The surface this binder covers is a patch of helices and adjoining loops on an acyl carrier protein from Oscillospiraceae. It mixes hydrophobic side chains with small polar ones, and the binder is a nanobody.

Target sequence: MVKEKIIEMLAEATDVEASTITLDTKFSDLGVDSLDMTEMCMDLEDEFGIEFTPSPEITTVGKLVEAVEKLTNED

Starting nanobody: QVQLVESGGGLVQPGRSLRLSCAASGYTISNREVAWYRQAPGKQRELVASIHEDGSTRYADSVKGRFTISRDNGKNTVYLQMNSLKPEDTAVYYCNVFFSEYWGQGTQVTVSS

This is the structural model for those sequences.
Amino acid sequence: MVKEKIIEMLAEATDVEASTITLDTKFSDLGVDSLDMTEMCMDLEDEFGIEFTPSPEITTVGKLVEAVEKLTNED
Amino acid sequence: QVQLVESGGGLVQPGRSLRLSCAASGYTISNREVAWYRQAPGKQRELVASIHEDGSTRYADSVKGRFTISRDNGKNTVYLQMNSLKPEDTAVYYCNVFFSEYWGQGTQVTVSS
Repeated sequence: MVKEKIIEMLAEATDVEASTITLDTKFSDLGVDSLDMTEMCMDLEDEFGIEFTPSPEITTVGKLVEAVEKLTNED
Repeated sequence: QVQLVESGGGLVQPGRSLRLSCAASGYTISNREVAWYRQAPGKQRELVASIHEDGSTRYADSVKGRFTISRDNGKNTVYLQMNSLKPEDTAVYYCNVFFSEYWGQGTQVTVSS
């Protein structure tokens, strides 16, 4: 659910086929800008009822999924 | 090849000022959020300041009113103006592009009487 939502948002923002995005995909390779990333983070906060603060280790799709899942599981 | 190069660090007395620069090459940072982090020996790396592509900024509470982050997109460079330096500001300062693997090598700032 978290993974699928993040992949959907990234595909929409970048025009990349969702099937090509994996947990190992780097954000630096996707060409997302900081406005797109900010909107995605805000949407994730609303969707999953969390308070999310970016950290420097979140460099891939998989690391973002892990961070969001941790926060949702802490409820 | 992407490089971030920090510069401007040094040894200064308390109350003095330094200006750090983070120059990027091989990667355009004008549409990215860029941050300064610092790490003192034996401590975790902490966020100091960040600047978003729309110009909005964030600061750690410990540096508000003393530090100012800015950018010059024409030079592909982000700056950190550090005023009223204190011994607790002593650390290696790194720049980082959010949601990327790109980090600089760091510049040492030492504030000591």

Residues are numbered sequentially along each chain, not by an antibody scheme. The interfaces described here are computer models, and every effect on binding is predicted from them rather than measured.

At the start, the binder's F99, in CDR3, lies against target F27, M37, C41, P54 and I58. Binder N31 and R32 in CDR1, with H52 and E53 in CDR2, make hydrogen bonds along the target stretch from V32 to T38. From the framework, binder Y37 and W103 rest on target P56. Each step modifies the best design so far and is compared with it.

The first step is F99L, and computed binding goes down sharply. The model no longer places the nanobody with confidence. Leucine is still hydrophobic, but it is smaller and branched, so it probably cannot span the five target residues that the flat ring touches. F99 stays.

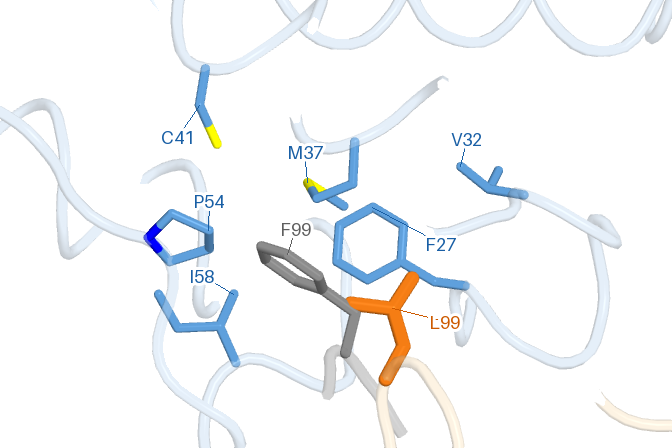
F99L near target F27, M37, C41, P54 and I58, with the old side chain gray, the new one orange and target residues blue. The close-ups each come from a single predicted structure, whose polar contacts are dashed; some don't hold up in repeat predictions, and the text doesn't count them.

R32Q and F99Y come next, and computed binding goes up. In CDR1, Q32 keeps the arginine's hydrogen bond to the backbone of target V32, without the positive charge. Y99 remains on target F27, M37, P54 and I58 and trades C41 for F52. The patch evidently accepts a ring bearing a hydroxyl, though the gain cannot be assigned to either substitution alone. Both are carried forward.

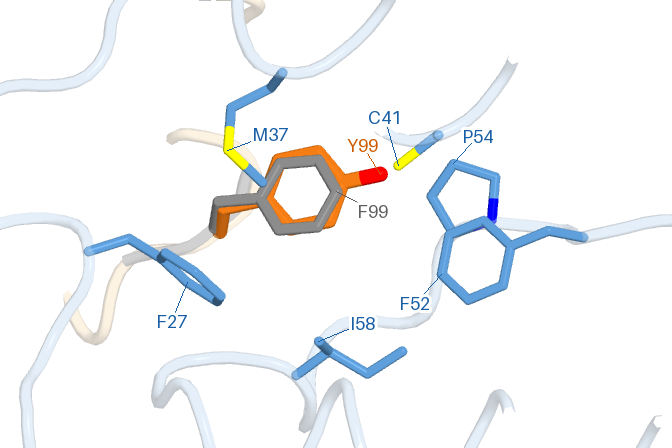
F99Y among target F27, M37, C41, F52, P54 and I58.

With S100T, in CDR3, computed binding goes up again. The serine only grazes target S28 and T59, whereas threonine, with its extra methyl group, packs against S28. Target P56 also changes partners, leaving binder Y37 and W103 for F98 and Y99, and Y99 forms a backbone-to-backbone hydrogen bond with it while releasing target I58. The benefit may come as much from reseating the loop as from the methyl itself. T100 is kept.

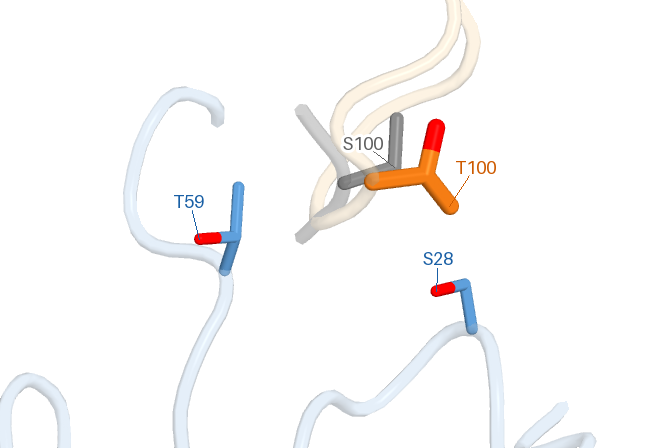
S100T beside target S28 and T59.

Pairing E33Y in CDR1 with H52Q in CDR2 sends computed binding down. Binder E33 hardly reaches target S34, while Y33 makes a backbone hydrogen bond to it and packs on target P54. However, Q52 holds none of the histidine's contacts with target S34 and T38. The nanobody also shifts, and its N31 loses target D33 and S34, although its Q32 picks up bonds to S34. The losses seem to outweigh the gains, and the pair is dropped.

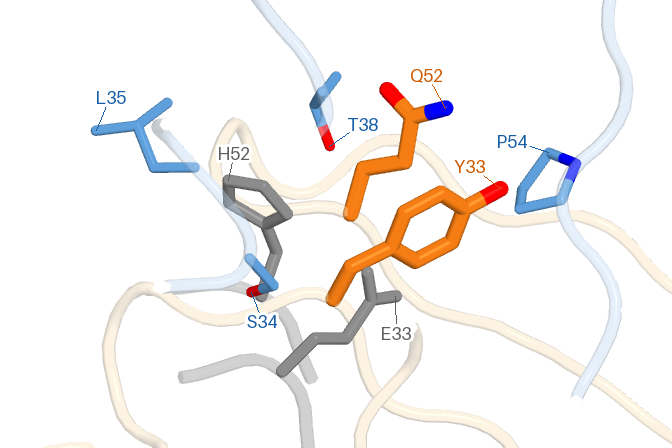
E33Y and H52Q with target S34, L35, T38 and P54.

The next step enlarges two CDR3 rings with F98W and Y99W, and computed binding goes down. Binder position 98 moves from target P56 to P54. W99 adds target C41, F52 and I58 but gives up the tyrosine's packing and backbone bond at P56. Touching more residues need not mean fitting better, and two bulky indoles may displace the loop. Neither is kept.

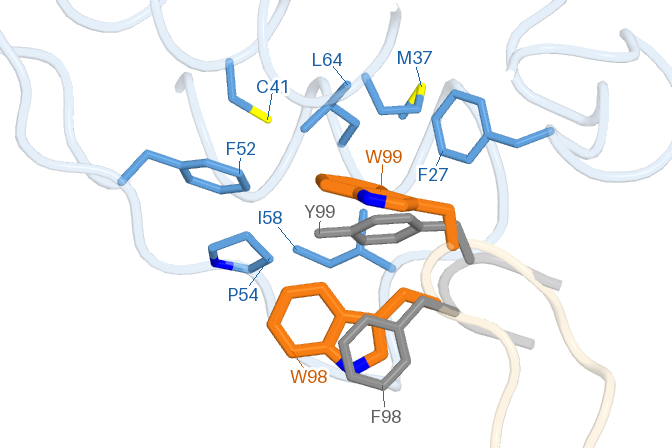
Y99W and F98W near target F27, M37, C41, F52, P54 and I58.

Under Q32T, E53L and T100L, computed binding drops steeply, and no reliable pose remains. Binder E53 sits near the like charge of target D33, so removing it might look helpful, but it also hydrogen bonds to target S34 and L35, which a leucine side chain cannot do. T32 may be too short to reach target V32, and L100 puts more bulk beside target S28. Any of these could contribute, and all are discarded.

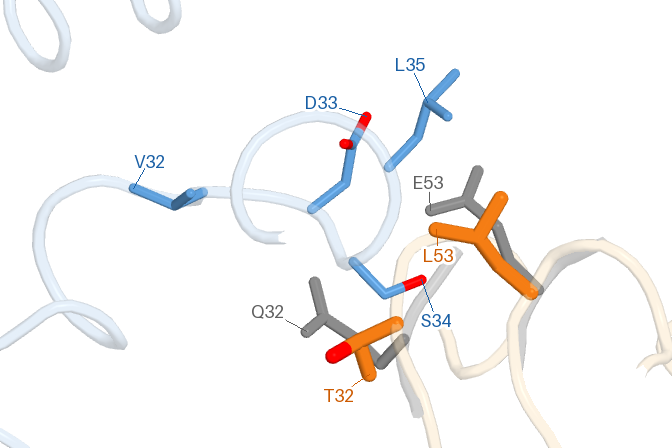
E53L and Q32T overlaid on the earlier pose, by target V32, D33, S34 and L35.

Computed binding also falls far with Q32M, Y99M and E101Q, which leave the binder without a dependable placement. M32 lacks the amide for hydrogen bonding, and M99 replaces a rigid ring with a flexible chain. In CDR3, binder E101 has a salt bridge to target K26 and a hydrogen bond to S28, and neutral glutamine cannot keep the former. The best design so far stands.

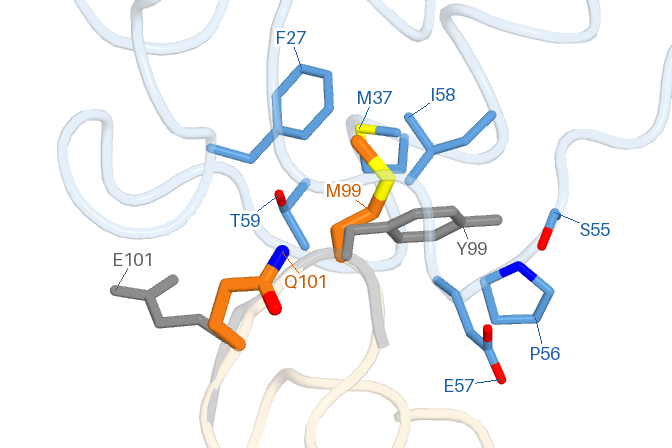
Y99M and E101Q overlaid on the earlier pose, near target F27, M37, P56 and I58.

Q32Y, Y99L and T100F together take computed binding a long way down. The model finds no convincing arrangement. Rings added at binder positions 32 and 100 do not make up for the one taken from target F27 and M37, and leucine at 99 has already been costly on its own. The set is rejected.

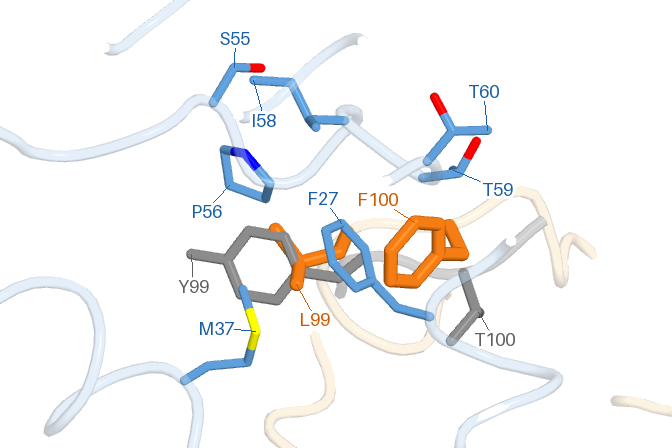
Y99L and T100F overlaid on the earlier pose, near target F27, M37, P56 and T59.

For Y27Q, Y99Q and T100V, computed binding is far lower, again with no trustworthy pose. Binder Y27, in CDR1, only brushes target S28, and valine is close to threonine in shape. The likeliest cause is therefore the polar amide at 99, which faces a hydrophobic patch. None is retained.

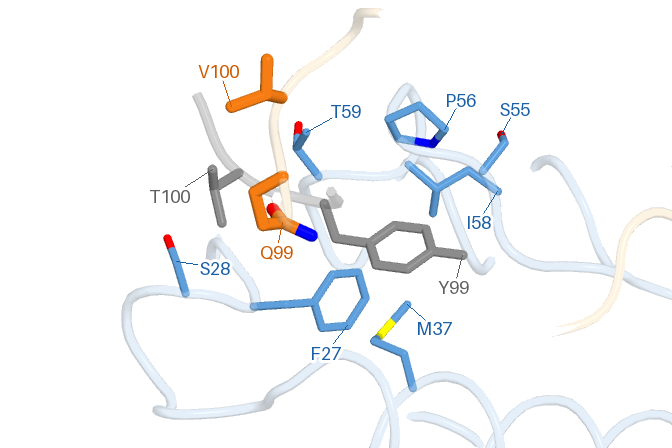
Y99Q and T100V with target F27, S28, M37 and P56.

Combining Q32Y, E53D and Y99L brings computed binding down heavily, and the pose becomes uncertain. Aspartate keeps the charge of binder E53 but has less reach toward target S34 and L35. Since the ring at 99 is missing too, this step says little about aspartate itself, and nothing is carried forward.

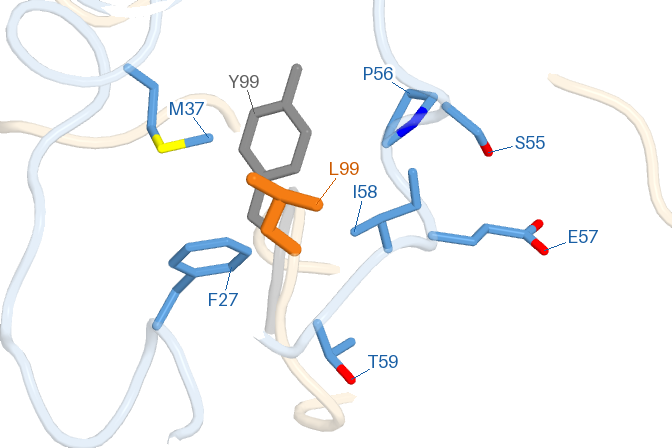
Y99L overlaid on the earlier pose, near target F27, M37, P56 and I58.

Now E33Y is made alone, and computed binding goes down. As before, Y33 bonds to target S34 and packs on P54, the nanobody shifts, and its N31 lets go of target D33 and S34. New bonds from binder Q32 to the backbone of target S34 and L35 apparently do not compensate. Thus the tyrosine carries a cost in this setting even without H52Q, and E33 stays.

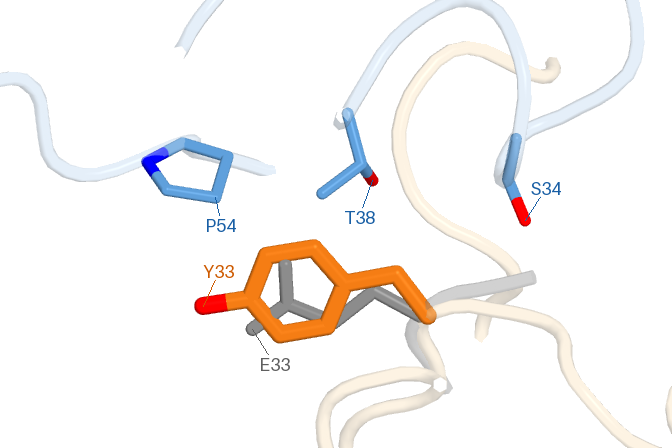
E33Y near target S34, T38 and P54, with the old binder overlaid on the new pose.

When E33Y is joined by N96M and F98Y in CDR3, computed binding goes up. Y33 makes the same contacts, and the shift again costs binder N31 its hold. This time M96 packs on target P56, where the asparagine had no stable contact, and Y98 moves from P56 to target P54 and S55. Binder Q32 engages target D33 as well as S34.

Proline rings offer nonpolar surface that suits methionine and tyrosine, so the CDR3 pair plausibly supports the shifted pose, though their separate shares are unknown. A substitution that hurts alone can belong to a better combination. All three enter the best design so far.

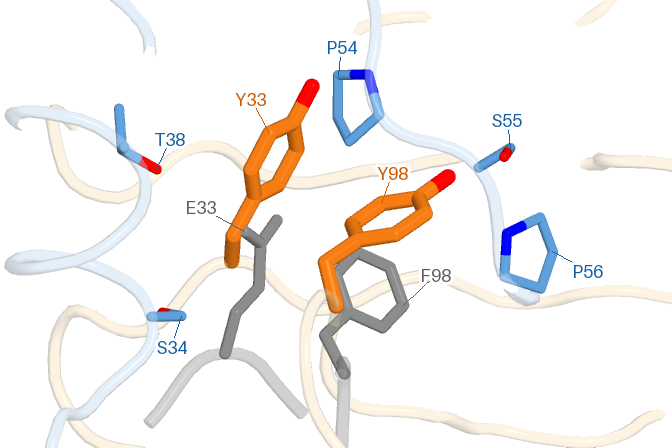
F98Y and E33Y with target S34, T38, P54, S55 and P56.

D54G, in CDR2, makes computed binding go down. Neither residue has a lasting contact with the target, but neighboring binder E53 loses a hydrogen bond to target S34, while binder H52 gains packing on T38. Glycine may loosen the loop that positions E53. The aspartate remains.

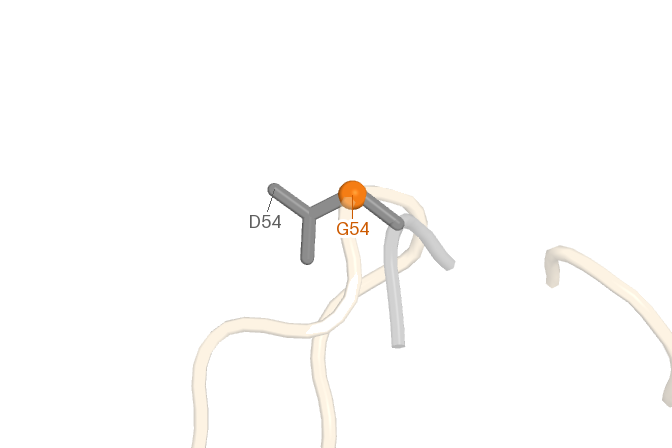
D54G, with no target residue near enough to draw.

Computed binding likewise goes down with T28D, in CDR1, plus D54G. Neither position holds the target directly, before or after. Binder E53 loses hydrogen bonds to target S34, L35 and T38, although binder Y27 and Q32 gain bonds to the target backbone. This fits an indirect effect on CDR2, and both are set aside.

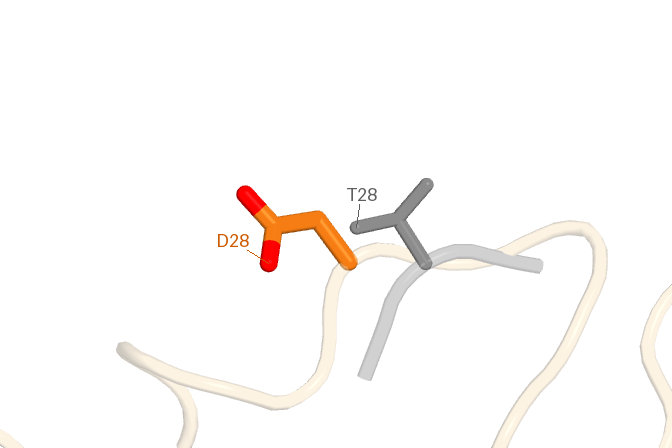
T28D, with no target residue near enough to draw.

After Y99V, computed binding plunges, and the model cannot settle on a pose. In the best design so far, Y99 touches target F27, S34, M37, C41, F52, P54 and I58. Valine is presumably much too short to cover that area, echoing the single leucine substitution. Y99 stays.

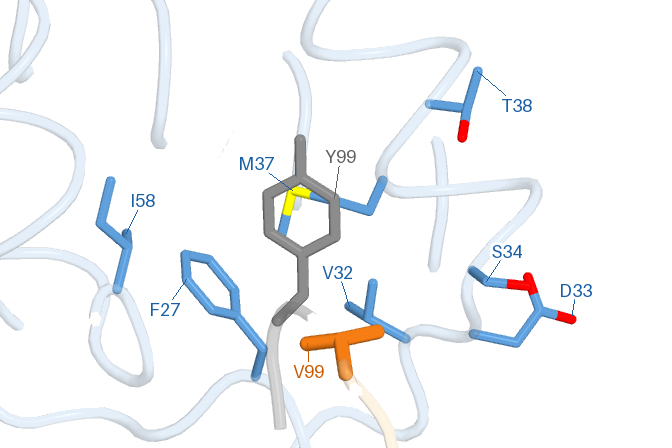
Y99V near target F27, S34, M37 and I58.

Y27G, Y98L and T100R drive computed binding far down, with no credible placement, even though Y99 is intact. L98 removes the ring from target P54 and S55. Binder Y27 and T100 make only glancing contacts, but glycine could loosen CDR1 and arginine could crowd the area near target T59. The causes cannot be separated, and none of the three is kept.

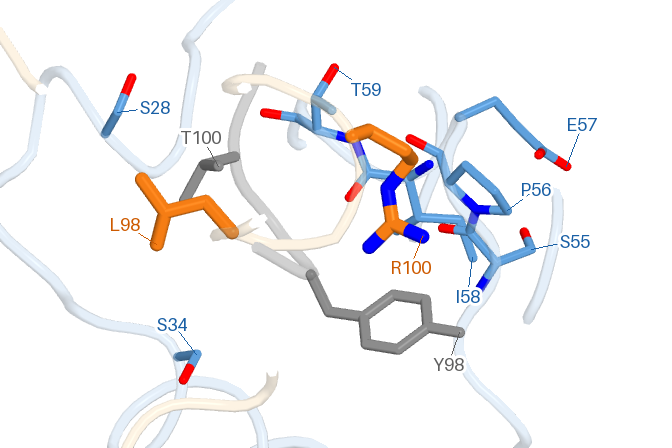
T100R and Y98L overlaid on the earlier pose, near target S28, S55, P56 and T59.

Another large fall in computed binding follows Q32T, Y98D and Y99N. No well-defined complex emerges. Two rings give way to small polar groups, poorly suited to target P54 and the hydrophobic patch, and threonine probably cannot match the reach of binder Q32 to target D33 and S34. These are discarded too.

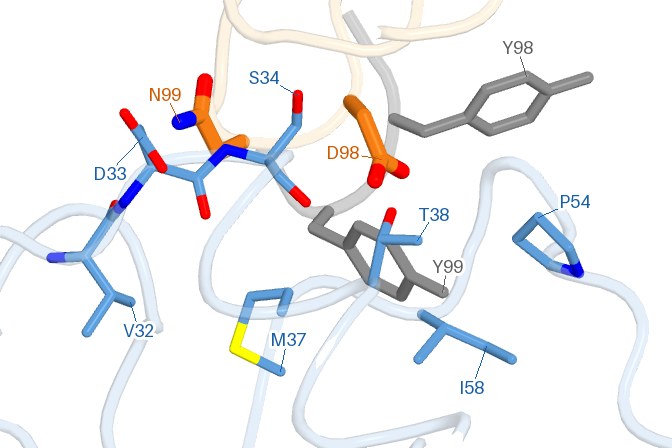
Y99N and Y98D overlaid on the earlier pose, near target S34, M37, P54 and I58.

With Q32K, computed binding goes down. A lysine near target D33 might promise a salt bridge, yet it only skims D33 and S34, where glutamine packs and hydrogen bonds. Binder E53 also exchanges packing on target T38 for S34. An amide can both donate and accept hydrogen bonds, which seems more useful here than an opposite charge. Q32 is retained.

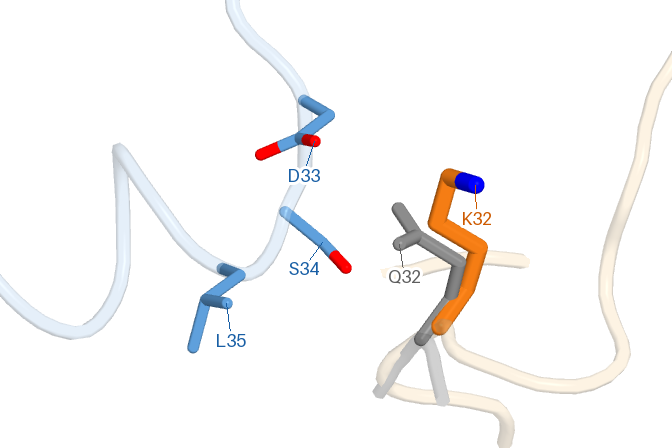
Q32K beside target D33, S34 and L35.

The best design overall carries R32Q, E33Y, N96M, F98Y, F99Y and S100T. Its computed binding is far above that of the start, and its modelled interface is moderately confident.

Final nanobody: QVQLVESGGGLVQPGRSLRLSCAASGYTISNQYVAWYRQAPGKQRELVASIHEDGSTRYADSVKGRFTISRDNGKNTVYLQMNSLKPEDTAVYYCMVYYTEYWGQGTQVTVSS

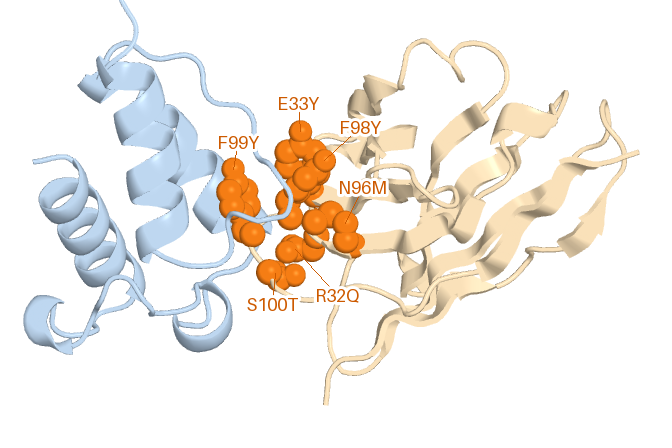
The final complex, with the target pale blue, the binder pale orange and side chains that differ from the start as orange spheres.

Above all, the predictions favor an aromatic ring at binder position 99, tyrosine in the best design, against target F27, M37, C41, F52, P54 and I58. Every variant without a ring there loses its pose. Around target P54 to P56, they favor binder Y33, M96 and Y98 as a group, supported by framework Y37 and W103. The polar side suits hydrogen-bonding partners: binder Q32 for target D33 and S34, binder E53 for target S34, L35 and T38, and binder E101 for target S28. Threonine is favored over serine at binder position 100, although it ends with little direct contact.

On the binder, the predictions argue against aliphatic or small polar side chains at 99, paired tryptophans at 98 and 99, lysine at 32, glycine at 54, and tyrosine at 33 without its accompanying CDR3 substitutions.